Q: The target is a WXG100 family type VII secretion target from Oscillospiraceae, with this sequence: MKTAWQIEFDFGQARQQAGQLEEIAQRLTALANNRVRSAQEELPSYWTGRSADLFRNKQEELRSNILSTARELQEQAETIRTIARRLYEAERAALEIAQRRDYGGSGRGGGGGGGRGM

The starting minibinder is: MKKLLKEFKKAAKEFKDGEEFSDEDVESEDDLLMIALLKFEEKILDDFFKKLKLNPKKLKKELNKFLKKMDKIDDVVDEFAKEHKKKRKK

The two are predicted to dock like this:
Amino acid sequence: MKTAWQIEFDFGQARQQAGQLEEIAQRLTALANNRVRSAQEELPSYWTGRSADLFRNKQEELRSNILSTARELQEQAETIRTIARRLYEAERAALEIAQRRDYGGSGRGGGGGGGRGM
Amino acid sequence: MKKLLKEFKKAAKEFKDGEEFSDEDVESEDDLLMIALLKFEEKILDDFFKKLKLNPKKLKKELNKFLKKMDKIDDVVDEFAKEHKKKRKK
């Protein structure tokens, strides 16, 4: 059974992992948006031909791959947060139940003690 | 900056084999340079995505290394643009 400290620590670690994934996703999105604009605006003015067309098309494919990866990382972060919250709530509930059993104890009836042998 | 462009031109000759670009698509030394830059960028992206899966404890450090490499690629594109603008004015 996890202690309260372990439950809080594990929840915090999961939230930190999700935050790291979201930060990476945001920086990848910024990279894709900034790179594509710069390259597309300058290249057609001074470089043309089949190789230039292939390069430009491949750059857009790479940009799409970066954005797709960022989306996947954001989705993973959301999934981690959802699972972590559900696990946290379940573990806190289980701990509360265990604490009630310990506090309530058996033997409350008849004002008698709970002796096992007579 | 021109030294960086020169280094990529040397590397471009090493990346030519097995590329999806044919020799007919390579009409000039500038084409070869940009093809090599494209392949170098693909490798940087692939290496980073693999590290996302294999080394989660150092993701922030790996992201910073990756972004620095992408900045270098952008610098080469900017130098390429400057060289072509100079040629067209002459």

A: Every structure here, and every gain, loss or lack of change, is estimated by computation rather than measured.

Q: The first step is p.Leu52Ile, at a binder loop residue that rests on target Ile24. What happens?

A: It is predicted to impair binding, and no reliable complex emerges. Branching nearer the backbone may fit this loop poorly. The starting design remains the current lead.

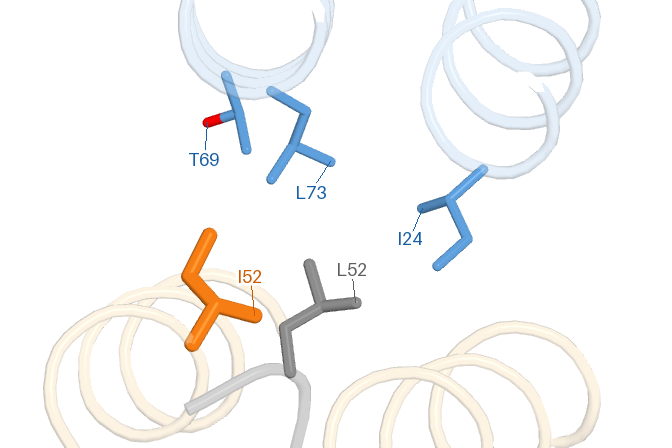
Binder mutation p.Leu52Ile, old side chain gray and new one orange, with target Ile24, Thr69 and Leu73 in blue. In every panel, a dashed line is a polar contact in that particular model; the text goes by what most predictions agree on, which may be fewer bonds.

Q: Next come p.Phe49Tyr, p.Asp74Glu and p.Val77Asp. Phe49 in helix 2 lies against target Ile66 and Thr69. In helix 3, Asp74 forms a salt bridge with target Arg35, and Val77 grazes target Leu43.

A: The result is a predicted loss, with no dependable pose. A charge beside target Leu43 could be costly, but the mutations cannot be separated.

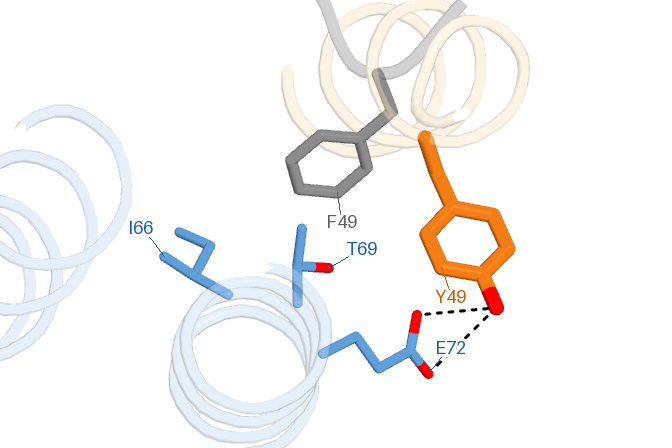
Mutation p.Phe49Tyr with target Ile66, Thr69 and Glu72.

Q: What about p.Leu45Gln, p.Leu52Ala and p.Asp74Ala? Leu45 in helix 2 covers target Leu62 and Ile66, while the other two meet target Ile24 and Arg35.

A: The set is predicted to be damaging, and the binder's placement becomes uncertain. Giving up two leucines and a salt bridge together may remove too much.

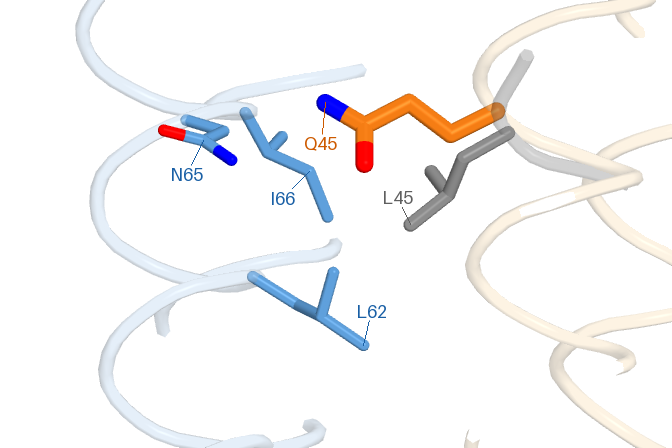
Mutation p.Leu45Gln, laid onto the earlier pose, with target Leu62, Asn65 and Ile66.

Q: Now take p.Glu42Leu, p.Ala81Leu and p.His84Ile. Binder Glu42 pairs with target Lys58 and touches Leu62. In helix 3, Ala81 has no steady partner and His84 leans on target Tyr46.

A: Together they are predicted to impair binding. Without a trustworthy pose, contacts cannot say why.

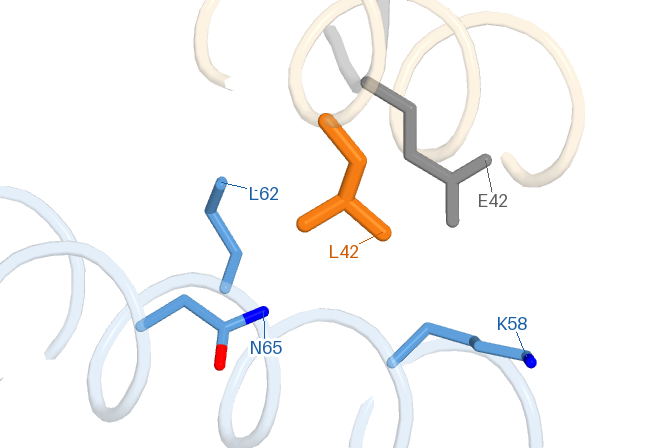
Mutation p.Glu42Leu with target Lys58, Leu62 and Asn65.

Q: And p.Glu20Met, at a binder loop position with no lasting target contact?

A: It is predicted to be tolerated, with no real change. Methionine finds no partner either, which probably explains this. It is not carried forward.

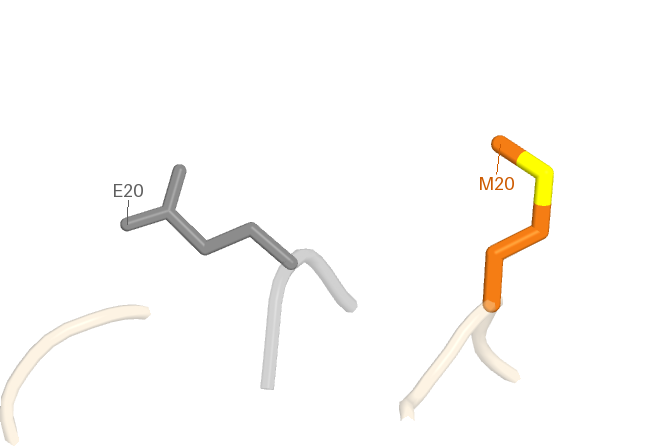
Mutation p.Glu20Met, with the old binder laid onto the new pose and no target residue near enough to draw.

Q: How do p.Glu42Phe, p.Phe48Glu and p.Leu59Ile fare? Binder Glu42 meets target Lys58 and Leu62, Phe48 in helix 2 meets target Leu28, and Leu59 in helix 3 meets target Ile24.

A: They bring a predicted loss and no credible complex. Glutamate facing target Leu28 is a plausible culprit, though it is not tested alone.

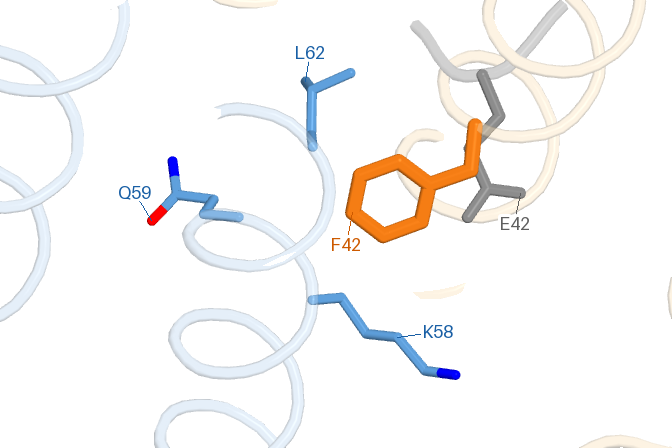
Mutation p.Glu42Phe with target Lys58, Gln59 and Leu62.

Q: With p.Phe66Gln, helix 3 gives up a ring that sits on target Leu28 and Leu31. What follows?

A: Predicted binding stays about level, and the current lead stands. Glutamine makes no steady contact, but binder Glu24 gains a salt bridge with target Arg50, and binder Asp25 and Leu52 reach target Leu54 and Thr69. These may compensate.

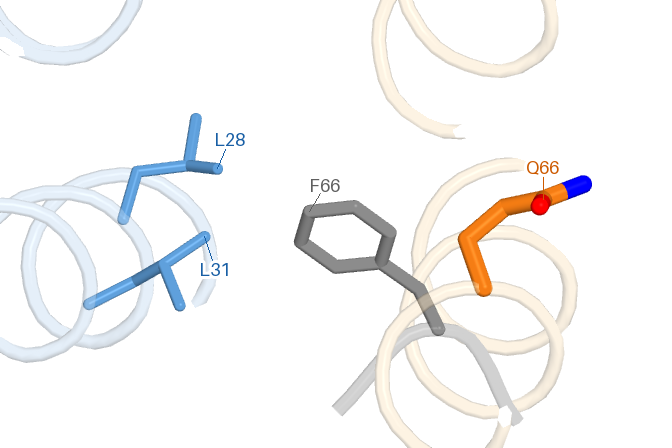
Mutation p.Phe66Gln with target Leu28 and Leu31.

Q: What does p.Ala81Leu do alone, where alanine has no steady target contact?

A: It gives a large predicted gain and becomes the current lead. Leu81 packs against target Glu42 and Leu43, apparently filling space that alanine leaves empty. Farther off, binder Leu52 reaches target Thr69, and binder Pro56 reaches target Gln17 and Gln20. So a mutation from a losing set can help by itself.

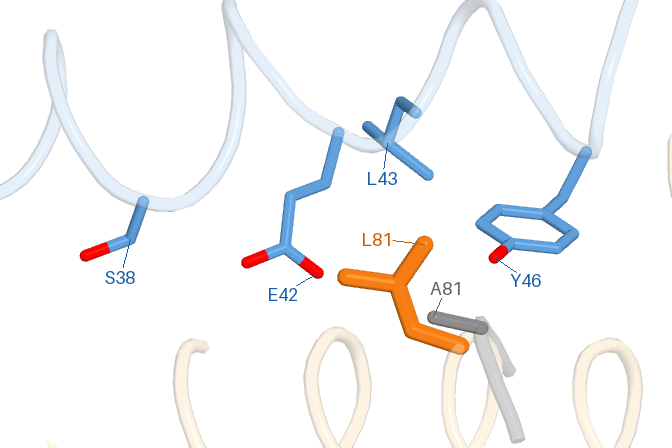
Mutation p.Ala81Leu with target Ser38, Glu42, Leu43 and Tyr46.

Q: Consider p.Lys9Arg, p.Leu38Val and p.Arg88Ala. Lys9 in helix 1 has no target partner, and Leu38 in helix 2 lies on target Phe55 and Lys58. Arg88 in helix 3 hydrogen-bonds to the target's Ser45 backbone and rests on Tyr46.

A: The combination is predicted to be severely damaging. Arg9 stays unpaired, Val38 keeps only target Lys58, and Ala88 just brushes target Tyr46. Binder Asp25 and Asp31 also lose hydrogen bonds to target Ser51 and Trp47. The shortened side chains probably loosen this region.

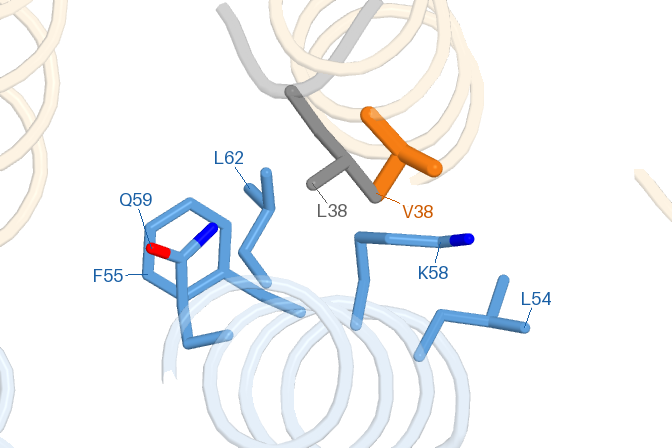
Mutation p.Leu38Val with target Leu54, Phe55, Lys58, Gln59 and Leu62.

Q: Then come p.Glu41Gln, p.Ile73Asp and p.Phe80Tyr. Glu41 in helix 2 pairs with target Arg35, hydrogen-bonds to Gln59 and touches Leu62. In helix 3, Ile73 skims target Arg35, and Phe80 sits against target Leu43 and Trp47.

A: There is a large predicted loss, and no reliable pose. Removing a salt bridge and making hydrophobic positions more polar could both contribute.

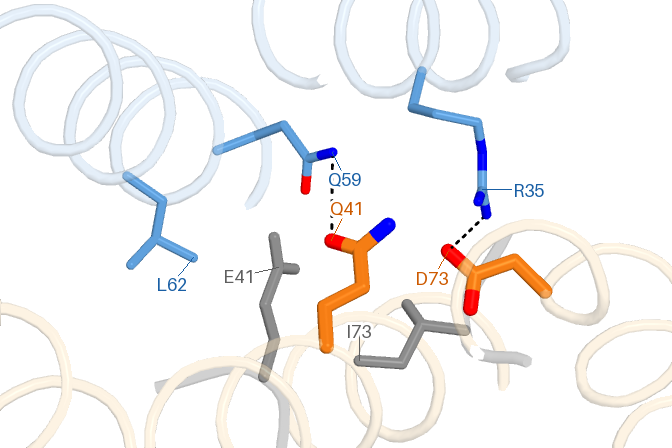
Mutations p.Glu41Gln and p.Ile73Asp with target Arg35, Gln59 and Leu62.

Q: What about p.Phe49Arg, replacing a ring that now covers target Asn65, Ile66 and Thr69?

A: It is predicted to be neutral, so the current lead stays. Arg49 hydrogen-bonds to target Thr69, perhaps offsetting the lost packing. Binder Glu20 also pairs with target Lys58, while binder Glu42 loses packing on target Lys58 and Leu62.

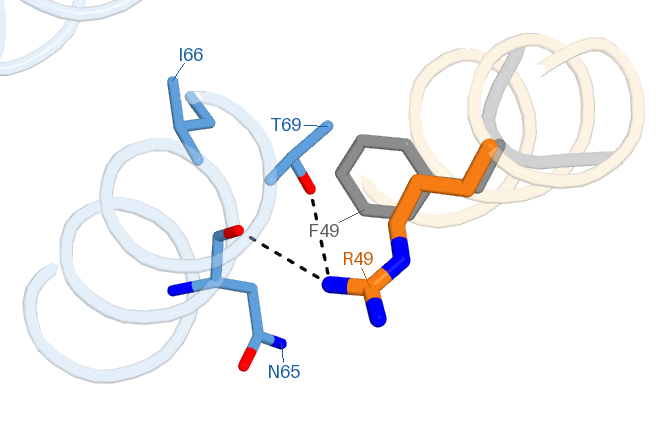
Mutation p.Phe49Arg with target Asn65, Ile66 and Thr69.

Q: Suppose p.Phe49Arg comes with p.Glu42Leu and p.Asp74Leu, replacing the binder acids that pair with target Lys58 and Arg35?

A: This is predicted to improve binding, and all three join Leu81 in the current lead. Arg49 hydrogen-bonds to target Thr69 and the Asn65 backbone, and forms a salt bridge with Glu72. Leu42 rests on target Leu62. Leu74 packs against target Arg35 and Val36, with a backbone hydrogen bond to Arg35. That arginine loses its salt bridge to binder Glu41 but gains one to binder Asp71, so it may get extra packing while keeping an acidic partner. No single mutation can be credited.

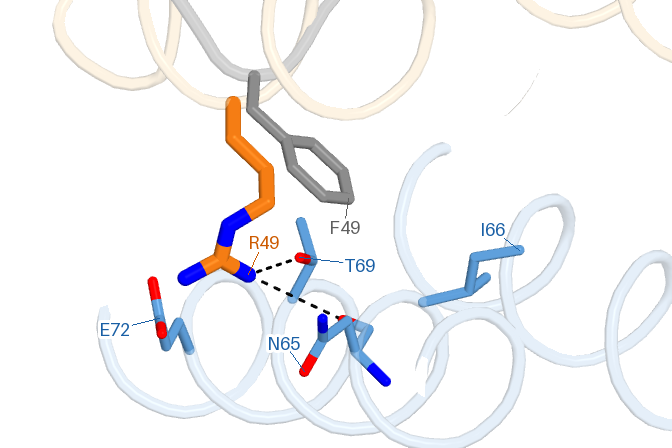
Mutation p.Phe49Arg with target Asn65, Ile66, Thr69 and Glu72.

Q: Next are p.Ile35Tyr, p.Lys53Arg and p.Val77Arg. Ile35 in helix 2 scarcely reaches target Ser51, loop residue Lys53 has no partner, and Val77 touches target Leu43.

A: A predicted loss follows. Tyr35 meets target Leu54 and Phe55, Arg53 stays free, and Arg77 hydrogen-bonds to target Ser38 and the backbone of Arg35 and Val36. However, binder Met34, Glu41 and Leu45 lose contacts with target Leu43, Gln59 and Leu62, respectively. The bulkier residues may displace existing interactions.

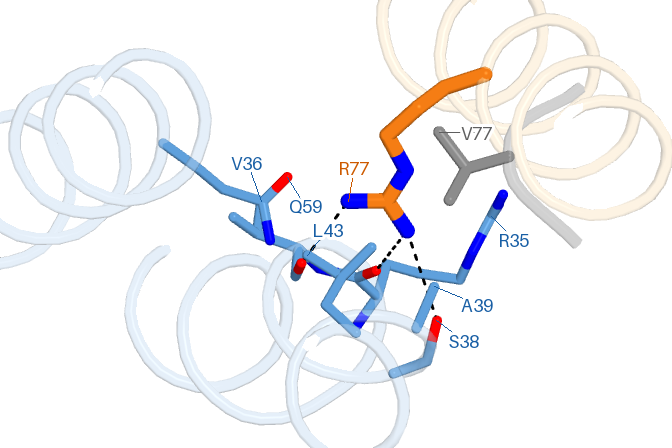
Mutation p.Val77Arg with target Arg35, Val36, Ser38, Ala39, Leu43 and Gln59.

Q: How about p.Leu45His, p.Leu52Val and p.Phe66Tyr? Leu45 covers target Leu62 and Ile66, Leu52 now covers target Thr69 and Leu73, and Phe66 covers target Leu28 and Leu31.

A: They are predicted to impair binding. His45 keeps its partners and adds target Asn65, and Tyr66 keeps the ring's contacts, but Val52 loses touch. Its shorter reach may matter, in keeping with the earlier losses involving position 52.

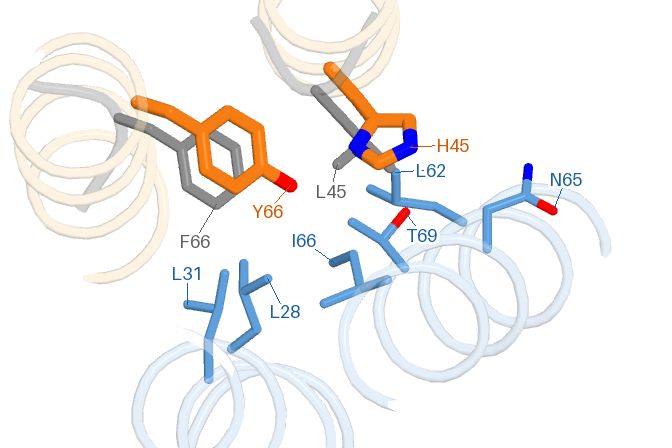
Mutations p.Leu45His and p.Phe66Tyr with target Leu28, Leu31, Leu62, Asn65, Ile66 and Thr69.

Q: And p.Glu41Gln, p.Val77Met and p.Lys85Leu? Glu41 meets target Gln59 and Leu62, and Val77 meets target Leu43. Lys85 in helix 3 pairs with target Glu42 and lies on Tyr46.

A: The trio is predicted to be damaging. Gln41 keeps only target Leu62, Met77 shifts to target Phe55, and Leu85 touches target Pro44 and Tyr46 without the salt bridge. Binder Asp31 and Met34 also lose contacts with target Trp47. The new packing seems not to repay these losses.

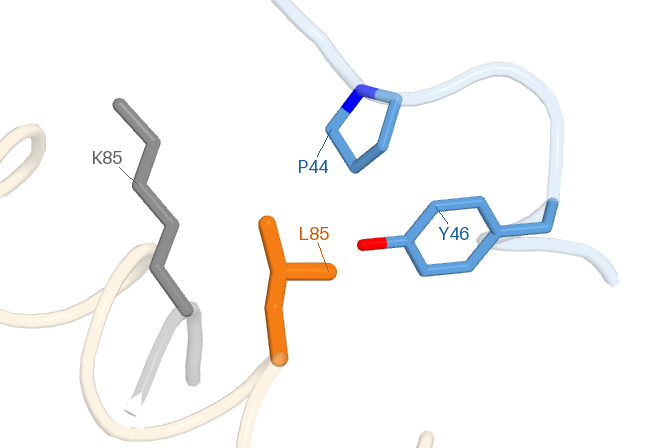
Mutation p.Lys85Leu, with the old binder laid onto the new pose, beside target Pro44 and Tyr46.

Q: What does p.His84Ile do alone, where histidine leans on target Tyr46?

A: It is predicted to impair binding greatly. Ile84 contacts target Trp47 instead, and binder Asp31 and Glu41 lose hydrogen bonds to target Trp47 and Gln59. Histidine's flat ring probably suits the tyrosine better. This may also explain the earlier losing set containing this mutation.

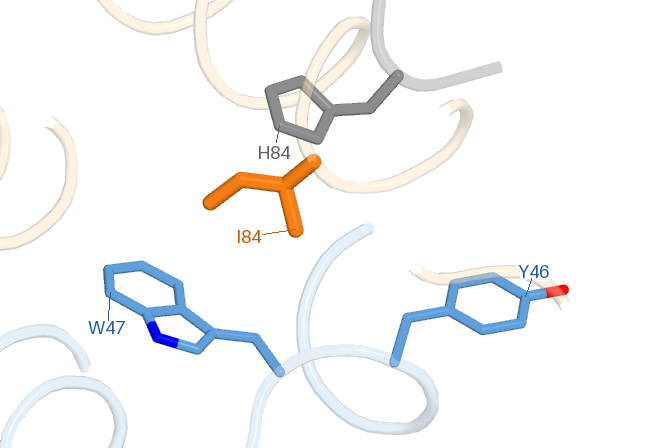
Mutation p.His84Ile with target Tyr46 and Trp47.

Q: What of p.Leu81Met, where leucine now packs against target Glu42, Leu43 and Tyr46?

A: It is predicted to be tolerated, without a gain, so leucine stays. Methionine keeps the same partners, although binder Lys85 loses its salt bridge to target Glu42. Either side chain seems long enough to fill the space.

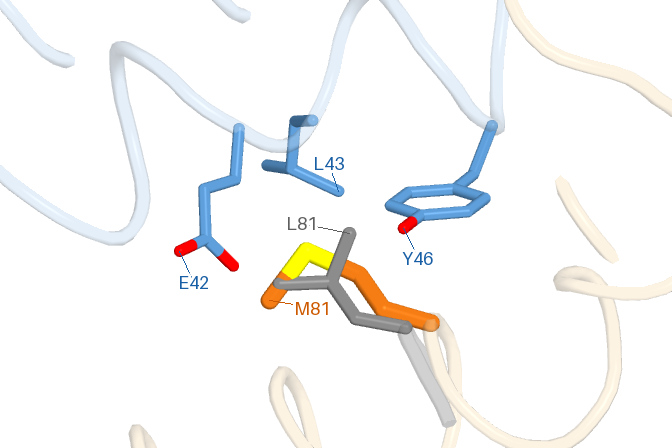
Mutation p.Leu81Met with target Glu42, Leu43 and Tyr46.

Q: And p.Leu74Phe, where leucine lies on target Arg35 and Val36 and makes a backbone hydrogen bond to Arg35?

A: Predicted binding is essentially unchanged, and the current lead stands. Phe74 preserves those contacts and adds target Ala39, suggesting room for a ring but little benefit from it.

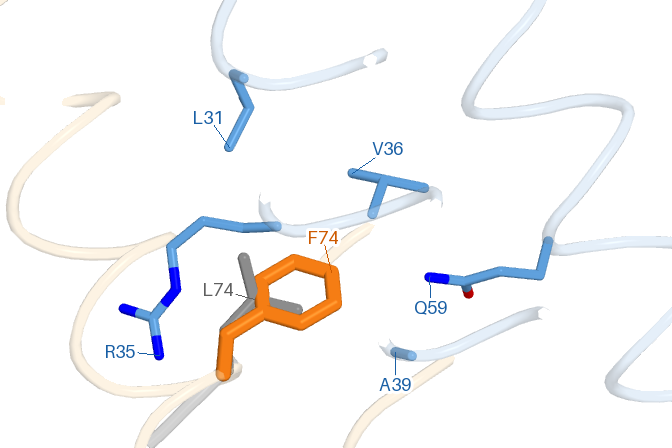
Mutation p.Leu74Phe with target Leu31, Arg35, Val36, Ala39 and Gln59.

Q: Which design comes out best?

A: The one carrying p.Glu42Leu, p.Phe49Arg, p.Asp74Leu and p.Ala81Leu, with a confidently modelled interface and a large predicted gain over the start: MKKLLKEFKKAAKEFKDGEEFSDEDVESEDDLLMIALLKFELKILDDFRKKLKLNPKKLKKELNKFLKKMDKILDVVDEFLKEHKKKRKK

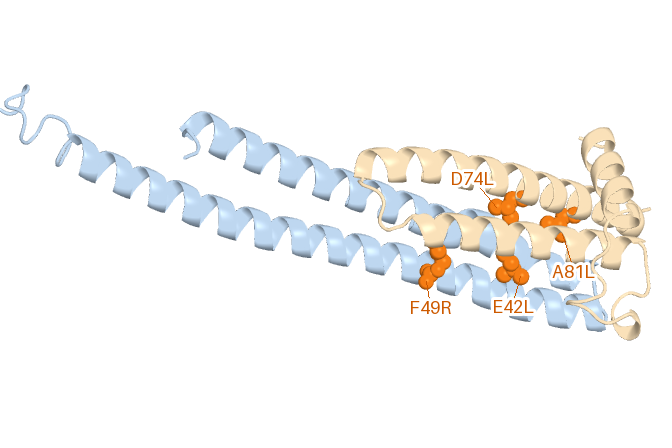
The whole final complex, target pale blue and binder pale orange, with side chains that differ from the start as orange spheres.

Q: What does this target want from a binder?

A: The predictions favor hydrophobic packing from helices 2 and 3 along the target's helices. The clearest preferences are leucine or methionine at binder position 81 against target Leu43, histidine at 84 against target Tyr46, and leucine at 52. Binder Met34, Leu38, Leu45 and Phe80 cover target Trp47, Phe55, Leu62 and their neighbours, while binder Phe48, Leu59 and Leu63 cover target Ile24 and Leu28.

As a group, leucine at 42, arginine at 49 and leucine at 74 are favored, with phenylalanine also accepted at 74. The best model keeps binder acids at 71, 75 and 78 around target Arg35, and hydrogen bonds from binder Asp31, Glu41 and Arg88 to target Trp47, Gln59 and Ser45.

The predictions disfavor isoleucine at 52 or 84. Less certainly, since these changes come in groups, they disfavor shortening 38 or 88, glutamine at 41, and charges at 48, 73 or 77. Extra contacts offer little when they cost existing ones.